# Nanobody variants against a bacterial DUF4440 domain-containing protein

Target: MTRASCEPARTTDPDLVAIRDELASREPVFHRPEWGTTRADFDRMLAGCFWETGASGRRYSRAFVLDELERRYASPPLDDDWESCDFHCQRLADDLYLLTYSLRQGARETRRSTIWQRAGSEWKIVFHQGTIVQDA

Starting nanobody (numbered sequentially): QVQLVESGGGLVQAGGSLRLSCAASGSTVKDMPMGWYRQAPGKQREVVATSGINGGTKYADSVKGRFTISRDNDKNTVDLQMNNLKPEDTADYYCRALLFDGLIPGLDYWGQGTQVTVSS

Backbone model:
Amino acid sequence: MTRASCEPARTTDPDLVAIRDELASREPVFHRPEWGTTRADFDRMLAGCFWETGASGRRYSRAFVLDELERRYASPPLDDDWESCDFHCQRLADDLYLLTYSLRQGARETRRSTIWQRAGSEWKIVFHQGTIVQDA
Amino acid sequence: QVQLVESGGGLVQAGGSLRLSCAASGSTVKDMPMGWYRQAPGKQREVVATSGINGGTKYADSVKGRFTISRDNDKNTVDLQMNNLKPEDTADYYCRALLFDGLIPGLDYWGQGTQVTVSS
Repeated sequence: MTRASCEPARTTDPDLVAIRDELASREPVFHRPEWGTTRADFDRMLAGCFWETGASGRRYSRAFVLDELERRYASPPLDDDWESCDFHCQRLADDLYLLTYSLRQGARETRRSTIWQRAGSEWKIVFHQGTIVQDA
Repeated sequence: QVQLVESGGGLVQAGGSLRLSCAASGSTVKDMPMGWYRQAPGKQREVVATSGINGGTKYADSVKGRFTISRDNDKNTVDLQMNNLKPEDTADYYCRALLFDGLIPGLDYWGQGTQVTVSS
């Protein structure tokens, strides 16, 4: 047995490839200043019911996330080099999509899942979860 | 939990040098963007130097050519070599690190600071 034999077949439906690519251009969210750098920008990107679980397992409320973003962008930025890959997109319902990908930052690799909602011409994040990839 | 402890501050005459060290525990410095900041009395905290995970460095204009930030993965430290010190460099100096957790740069860690006083 190889570990590859338990891996899912993760091919994005051809009808979803354009949506996958659009959402991938926004991830990792809030690390792409071209999509906004103000509290108002971040507030527009988050659904009213948004919350998240970080890769540590800690849970963060919408209010905490907005407060952290505002504080972070008021401080001089730290350079964080990241690399994302292996994007997959799945439709969960009309205007509701699951985007998954891998994110590397230094020696650390995490798997990320973001639930995106299309609201008119905008995209809003409903939920995010990170998970540390362990070498076991 | 990540902890950051600064050391190396003190009193020095203008033109002198100091080396500040930021020792990290609970994670390795190679996994975190890190930086040095300072706050003079009555002023806002400002960036001095930053070091990205892949080794890129940036400096405030006021310290370019005089200060050097470096990482020591064996000692798990991020150091700030400060040369040709001036009285305007007098401040509390703080180490900062980010551990990326959620969508947001996750846990934002600061050390307790180390005082640098440059006498004229």

All structures and binding outcomes here are computed predictions, not assay results.

## T50L + G102M + L103Q

Q: Binder Thr50 touches target Leu78, Gly102's backbone hydrogen-bonds to target Arg112, and Leu103 fills a target pocket including Val29, Phe30, Ile125 and His128. What follows from changing all three?

A: Predicted affinity falls. No reliable pose emerges, and no single change can be blamed.

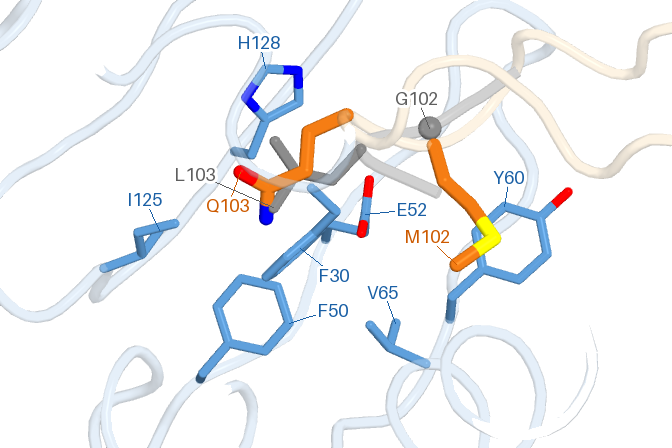
L103Q and G102M near target Phe30, Glu52 and His128, with old side chains gray, new ones orange and target residues blue. Throughout, dashed lines are the polar contacts of just the one model drawn; the text goes by what most predictions agree on, which may be fewer bonds.

## D101I

Q: Binder Asp101 hydrogen-bonds to target Ser56 and Tyr60 and the backbone of Ala55 and Ser56. How does isoleucine compare?

A: Predicted affinity falls, with no dependable pose. Isoleucine's side chain cannot accept hydrogen bonds, which probably removes an anchor.

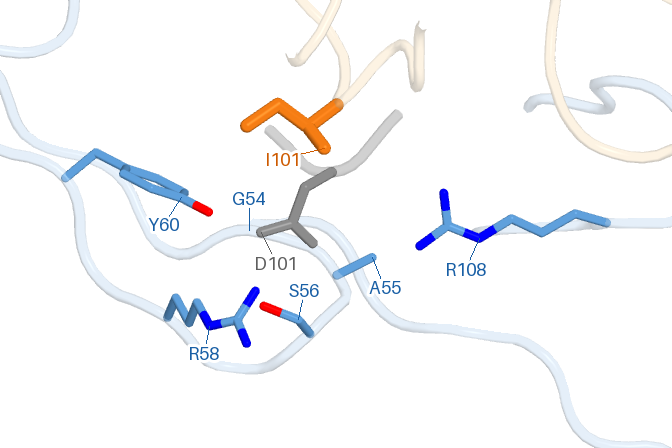
D101I laid onto the reference pose, near target Ala55, Ser56 and Tyr60.

## D101L

Q: Binder Asp101 also rests against target Gly54. What about leucine, which is closer to aspartate in shape?

A: Again predicted affinity falls and the pose is uncertain. The site appears to need polar atoms as well as shape.

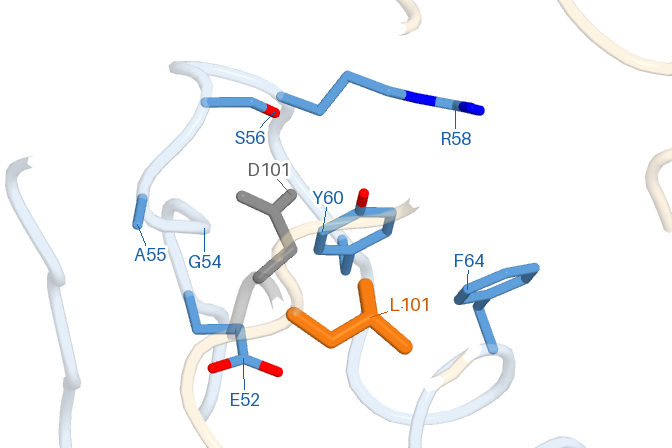
D101L near target Gly54, Ser56 and Tyr60.

## I53V + G102Y + D108Q

Q: Binder Ile53 touches target Gln105 and Gly106, Gly102 bonds to target Arg112, and Asp108 forms a salt bridge with target Arg71. How does this variant fare?

A: Predicted affinity falls, without a trustworthy pose. Crowding at 102 or the lost charge could contribute.

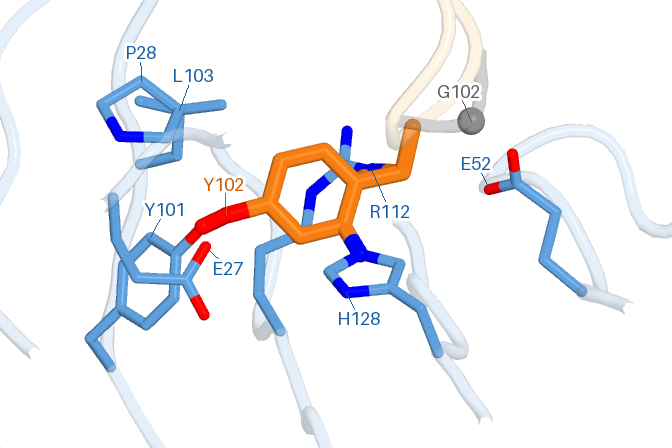
G102Y near target Glu52, Arg112 and His128.

## L103S

Q: Binder Leu103 occupies the largely hydrophobic target pocket, its backbone bonded to target Glu52. What does serine do?

A: Predicted affinity rises sharply, making this the reference. Ser103 keeps target Phe30, His128 and the backbone bond, and adds a hydrogen bond to Glu52. Binder Pro105 gains target Phe30 and Tyr73. A small hydroxyl side chain may satisfy the acid while letting the CDR3 loop settle.

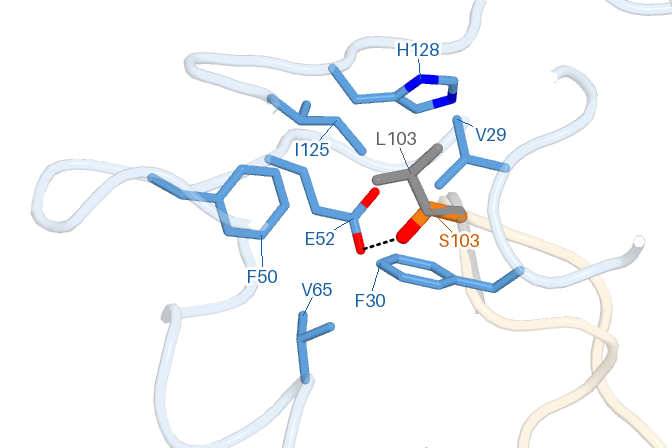
L103S near target Phe30, Glu52 and His128.

## K58R + R96S + G102H

Q: Binder Lys58 pairs with target Asp79. Binder Arg96 bonds to target Pro76's backbone and touches Leu78, but lies near the like-charged Arg72. What if both change, along with Gly102, the partner of target Arg112?

A: Predicted affinity falls steeply, and no reliable pose remains. Every variant replacing Gly102 has lost its pose, suggesting limited room, though none isolates it.

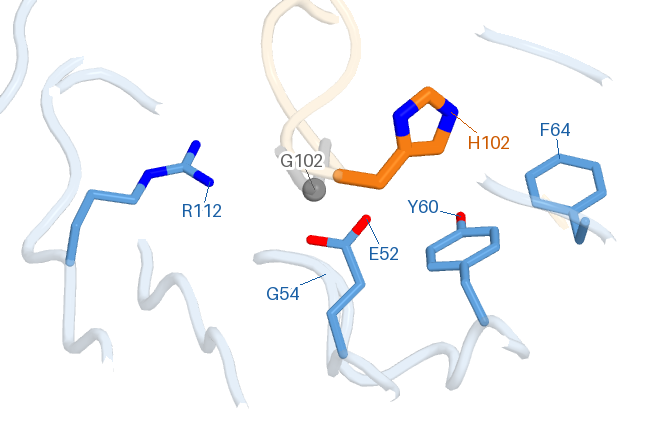
G102H near target Glu52, Tyr60 and Arg112.

## I53M + L98R + G106L

Q: Binder Ile53 meets target Gln105 and Gly106, Leu98 lies against target Arg72 and Leu78, and binder Gly106 grazes Arg72. What do longer side chains bring?

A: A large fall in predicted affinity, with the pose unresolved. Binder Arg98 might repel target Arg72, but the changes cannot be separated.

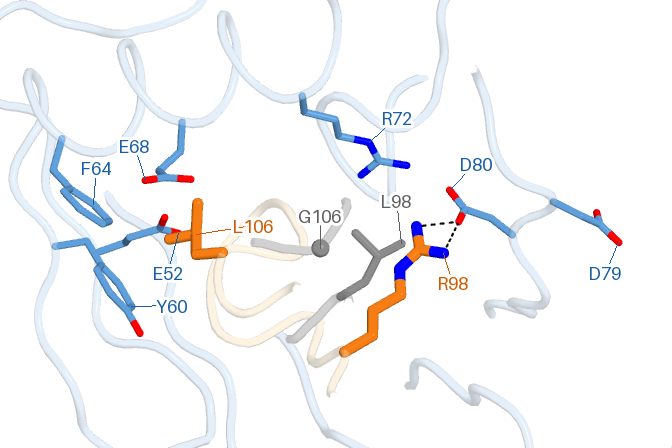
L98R and G106L near target Glu68 and Arg72.

## I104L

Q: Binder Ile104 lies along a target helix at Val65, Glu68 and Leu69. Does moving its branch point matter?

A: Predicted affinity falls. Leu104 keeps target Leu69 and gains Phe30 and a backbone bond to Glu52, but leaves Val65 and Glu68. Binder Pro105 loses target Phe30 and His31. The exchange probably costs more packing than it supplies.

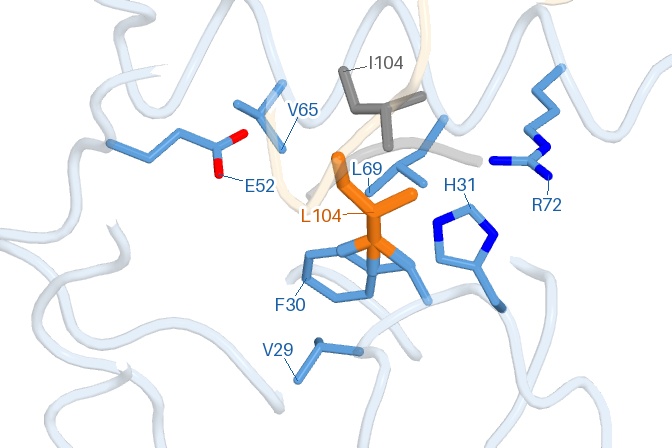
I104L near target Phe30, Val65 and Leu69.

## P33V + I104L + P105V

Q: Binder Pro33 touches target Leu78, Ile104 the target helix, and Pro105 target Phe30, His31, Tyr73 and Arg72. How does Leu104 fare with both prolines replaced?

A: Predicted affinity rises, and this becomes the reference. The pose shifts: Leu104 enters the pocket that Leu103 once held, while Val105 takes over the helix contacts. Both backbones bond to target Glu52, and binder Val33 adds target Asp80. Unlike proline, valine has a backbone NH to donate, which may permit this arrangement.

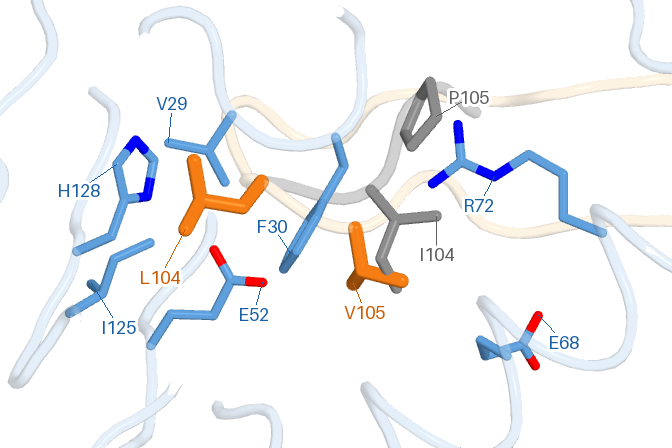
I104L and P105V near target Phe30, Glu52, Glu68 and His128.

## G56R

Q: Binder Gly56, in CDR2, has no lasting target contact. What does arginine do here?

A: Predicted affinity holds about level, and the reference stays. Arg56 forms a salt bridge with target Asp81, and binder Asp31 with target Arg108. Such pairs may barely repay the cost of shedding water.

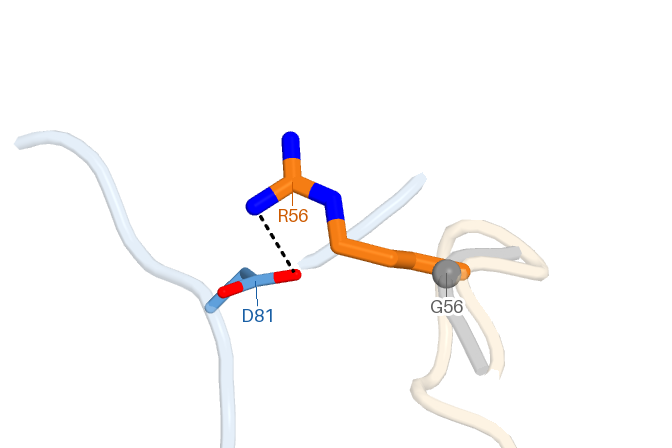
G56R near target Asp81.

## R96Q + L104F + V105F

Q: Binder Arg96 bonds to the backbone of target Arg72 and Pro76, Leu104 fills the pocket, and Val105 covers the helix. What happens with glutamine and two aromatic rings?

A: Predicted affinity falls substantially. Gln96 loses those bonds, Phe104 leaves the pocket for the helix, and Phe105 moves to target His31, Arg72 and Asp80. The rings may be too bulky, though Gln96 could share the blame.

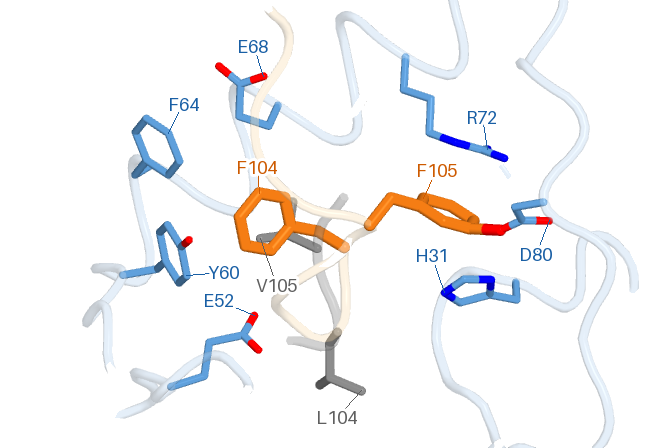
L104F and V105F near target His31, Tyr60, Phe64 and Arg72.

## G52S

Q: Binder Gly52 makes no persistent contact with the target. What does serine bring?

A: Essentially unchanged predicted affinity, so the reference stands. Ser52 hydrogen-bonds to target Asp81, perhaps merely replacing a bond to water.

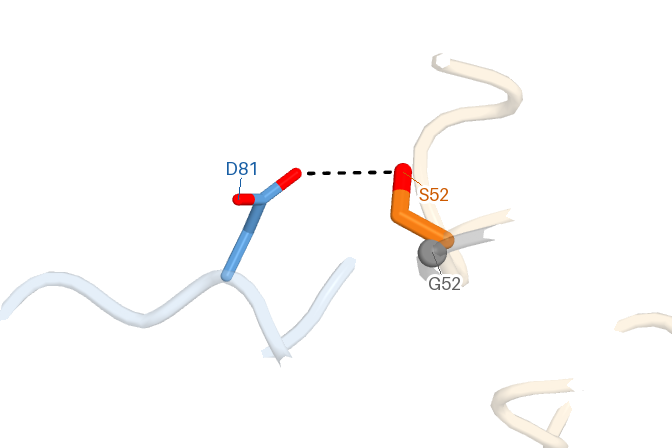
G52S near target Asp81.

## N54S + L107R + D108Y

Q: Binder Asn54 contacts target Asp81 and Gly106, Leu107 rests on target Phe64, and Asp108's backbone bonds to target Glu68. How does replacing them turn out?

A: Predicted affinity falls a long way. Ser54 only brushes the target, Arg107 approaches target Arg58, and Tyr108 moves to target Arg72 and Leu78. Binder Asp101 loses some of its hold on target Ala55 and Ser56. Charge repulsion and weakened anchoring are plausible causes.

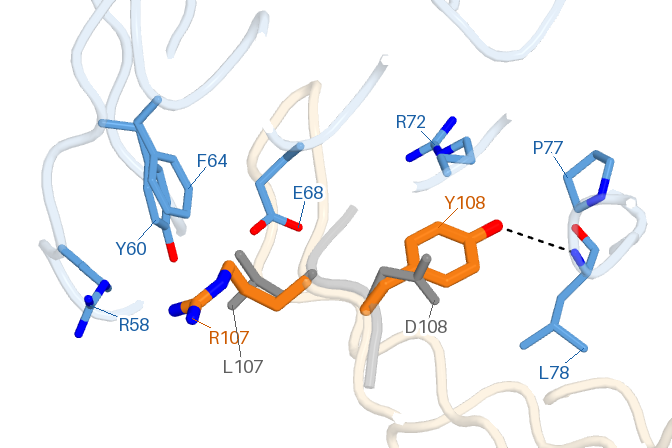
L107R and D108Y near target Arg58, Phe64, Arg72 and Leu78.

## V105P

Q: Binder Val105 lies against target Val65, Glu68 and Leu69, its backbone bonded to Glu52. What does restoring proline do?

A: Predicted affinity falls sharply. Pro105 loses the Glu52 bond, Val65 and Glu68, turning toward target Phe30 and Arg72. Backbone bonds from binder Asp101 to target Ala55 and Gly102 to target Gly130 also disappear. Valine matters in this arrangement, probably partly through its NH.

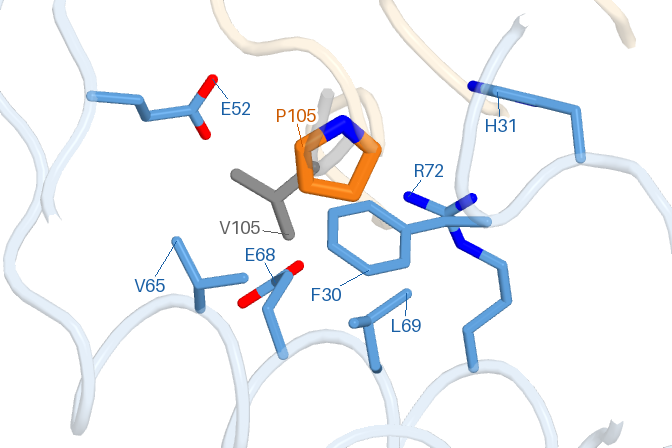
V105P near target Phe30, Glu52, Leu69 and Arg72.

## S103Y

Q: In the current reference, binder Ser103 touches target Tyr60, and its backbone bonds to target Arg112. How does tyrosine compare?

A: The fall in predicted affinity is large. Tyr103 enters the pocket and bonds to target Glu27, while binder Leu104 loses target Ile125 and His128, and Gly102 loses target Gly130. A large residue here apparently competes with Leu104.

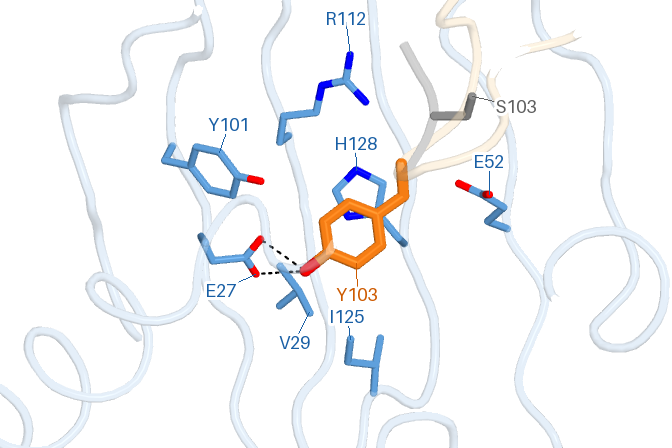
S103Y near target Glu27, Val29, Ile125 and His128.

## D31N + R96Y + S103D

Q: Binder Asp31 has no stable contact, Arg96 bonds to target Arg72 and Pro76, and Ser103 sits by target Tyr60. What follows from redistributing charge?

A: Predicted affinity falls heavily, and the pose shifts. Asn31 grazes target Arg108, Tyr96 keeps only target Leu78, and Asp103 lands near target Glu27. Repulsion between these acids and the loss of Arg96's bonds may both contribute.

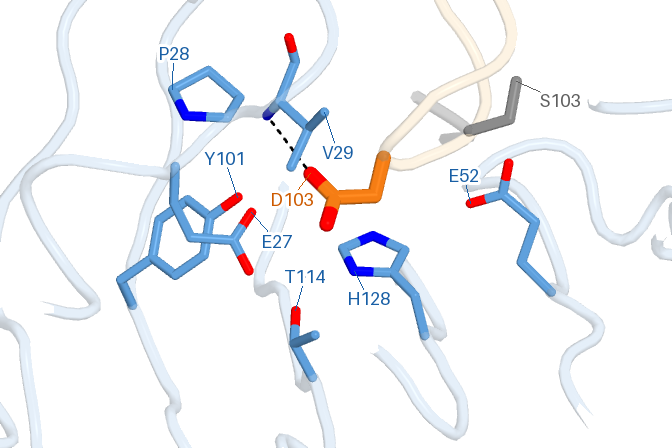
S103D near target Glu27, Val29 and His128, with the old binder laid onto the new pose.

## L98W + F100E + D108E

Q: Binder Leu98 touches target Arg72, Phe100 touches target His31 and Asp80, and Asp108 bonds to target Glu68. What do tryptophan and two glutamates do?

A: Predicted affinity falls far. Trp98 retains Arg72, Glu100 pairs with target Arg108 and Arg112, and Glu108 pairs with target Arg71 but nears Glu68. The salt bridges seemingly cannot offset that repulsion, the missing phenyl ring and binder Arg96's lost contacts.

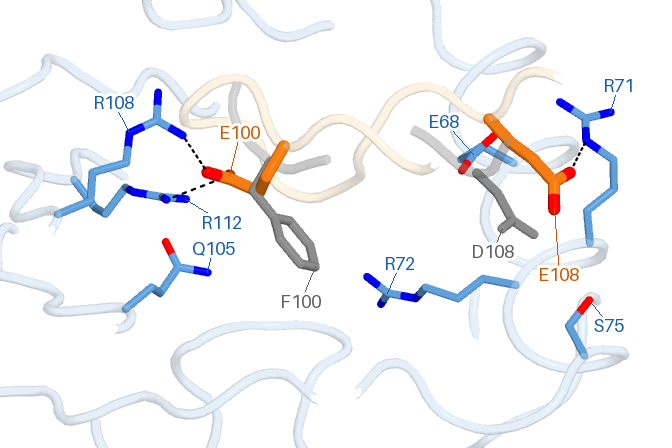
F100E and D108E near target Glu68, Arg71, Arg108 and Arg112.

## G52S + G56R + L99R

Q: Binder Gly52, Gly56 and Leu99 all lack steady target contacts. What happens when the two earlier CDR2 changes join an arginine in CDR3?

A: Predicted affinity rises, giving a new reference. Ser52 and Arg56 both engage target Asp81, and Ser52 also touches Asp79. Arg99 makes no lasting contact, and binder Leu104 loses some pocket packing. Ser52 and Arg56 were each neutral alone, so they may cooperate, or Arg99 may act indirectly; the contacts do not settle it.

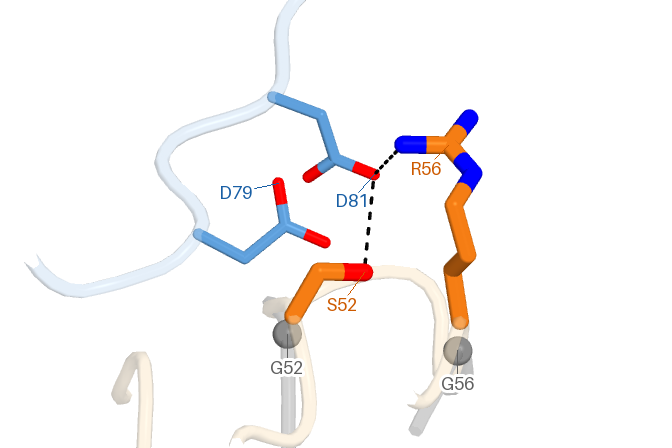
G52S and G56R near target Asp79 and Asp81.

## The resulting design

The best design carries P33V + G52S + G56R + L99R + L103S + I104L + P105V. Its predicted affinity is far above the starting nanobody's, and its interface is modelled with confidence.

Final sequence: QVQLVESGGGLVQAGGSLRLSCAASGSTVKDMVMGWYRQAPGKQREVVATSSINGRTKYADSVKGRFTISRDNDKNTVDLQMNNLKPEDTADYYCRALRFDGSLVGLDYWGQGTQVTVSS

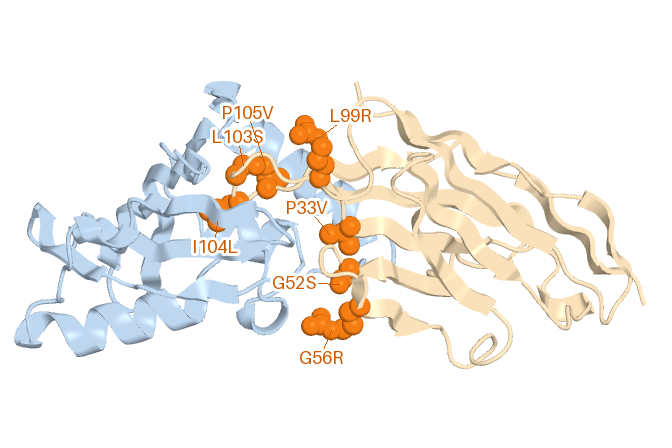
The final complex, with the target pale blue, the binder pale orange and side chains that differ from the start as orange spheres.

## What this target wants from a binder

The predictions favor an interface centered on CDR3. Binder position 101 needs a hydrogen-bond acceptor such as aspartate for target Ala55, Ser56 and Tyr60. Glycine at 102 pairs with target Gly130, and a small, neutral serine at 103 leaves the Phe30 and His128 pocket to Leu104. Valine at 105 covers the target helix and offers its backbone to Glu52; leucine at 104 is favored only in its company.

With less direct evidence, the predictions favor keeping binder Arg96 for the target backbone at Arg72 and Pro76, and hydrophobic residues at 98, 100 and 107. Binder Ser52, Asn54, Arg56 and Lys58 supply polar and positive partners for target Asp79 and Asp81.

They disfavor hydrophobic replacements for Asp101, bulk at 103 and proline at 105 in the final arrangement. Larger residues at 102, aromatics at 104 and 105, and like charges near target Glu27, Arg58 or Glu68 are also suspect, though seen only in combined changes. An added salt bridge does not by itself ensure higher predicted affinity.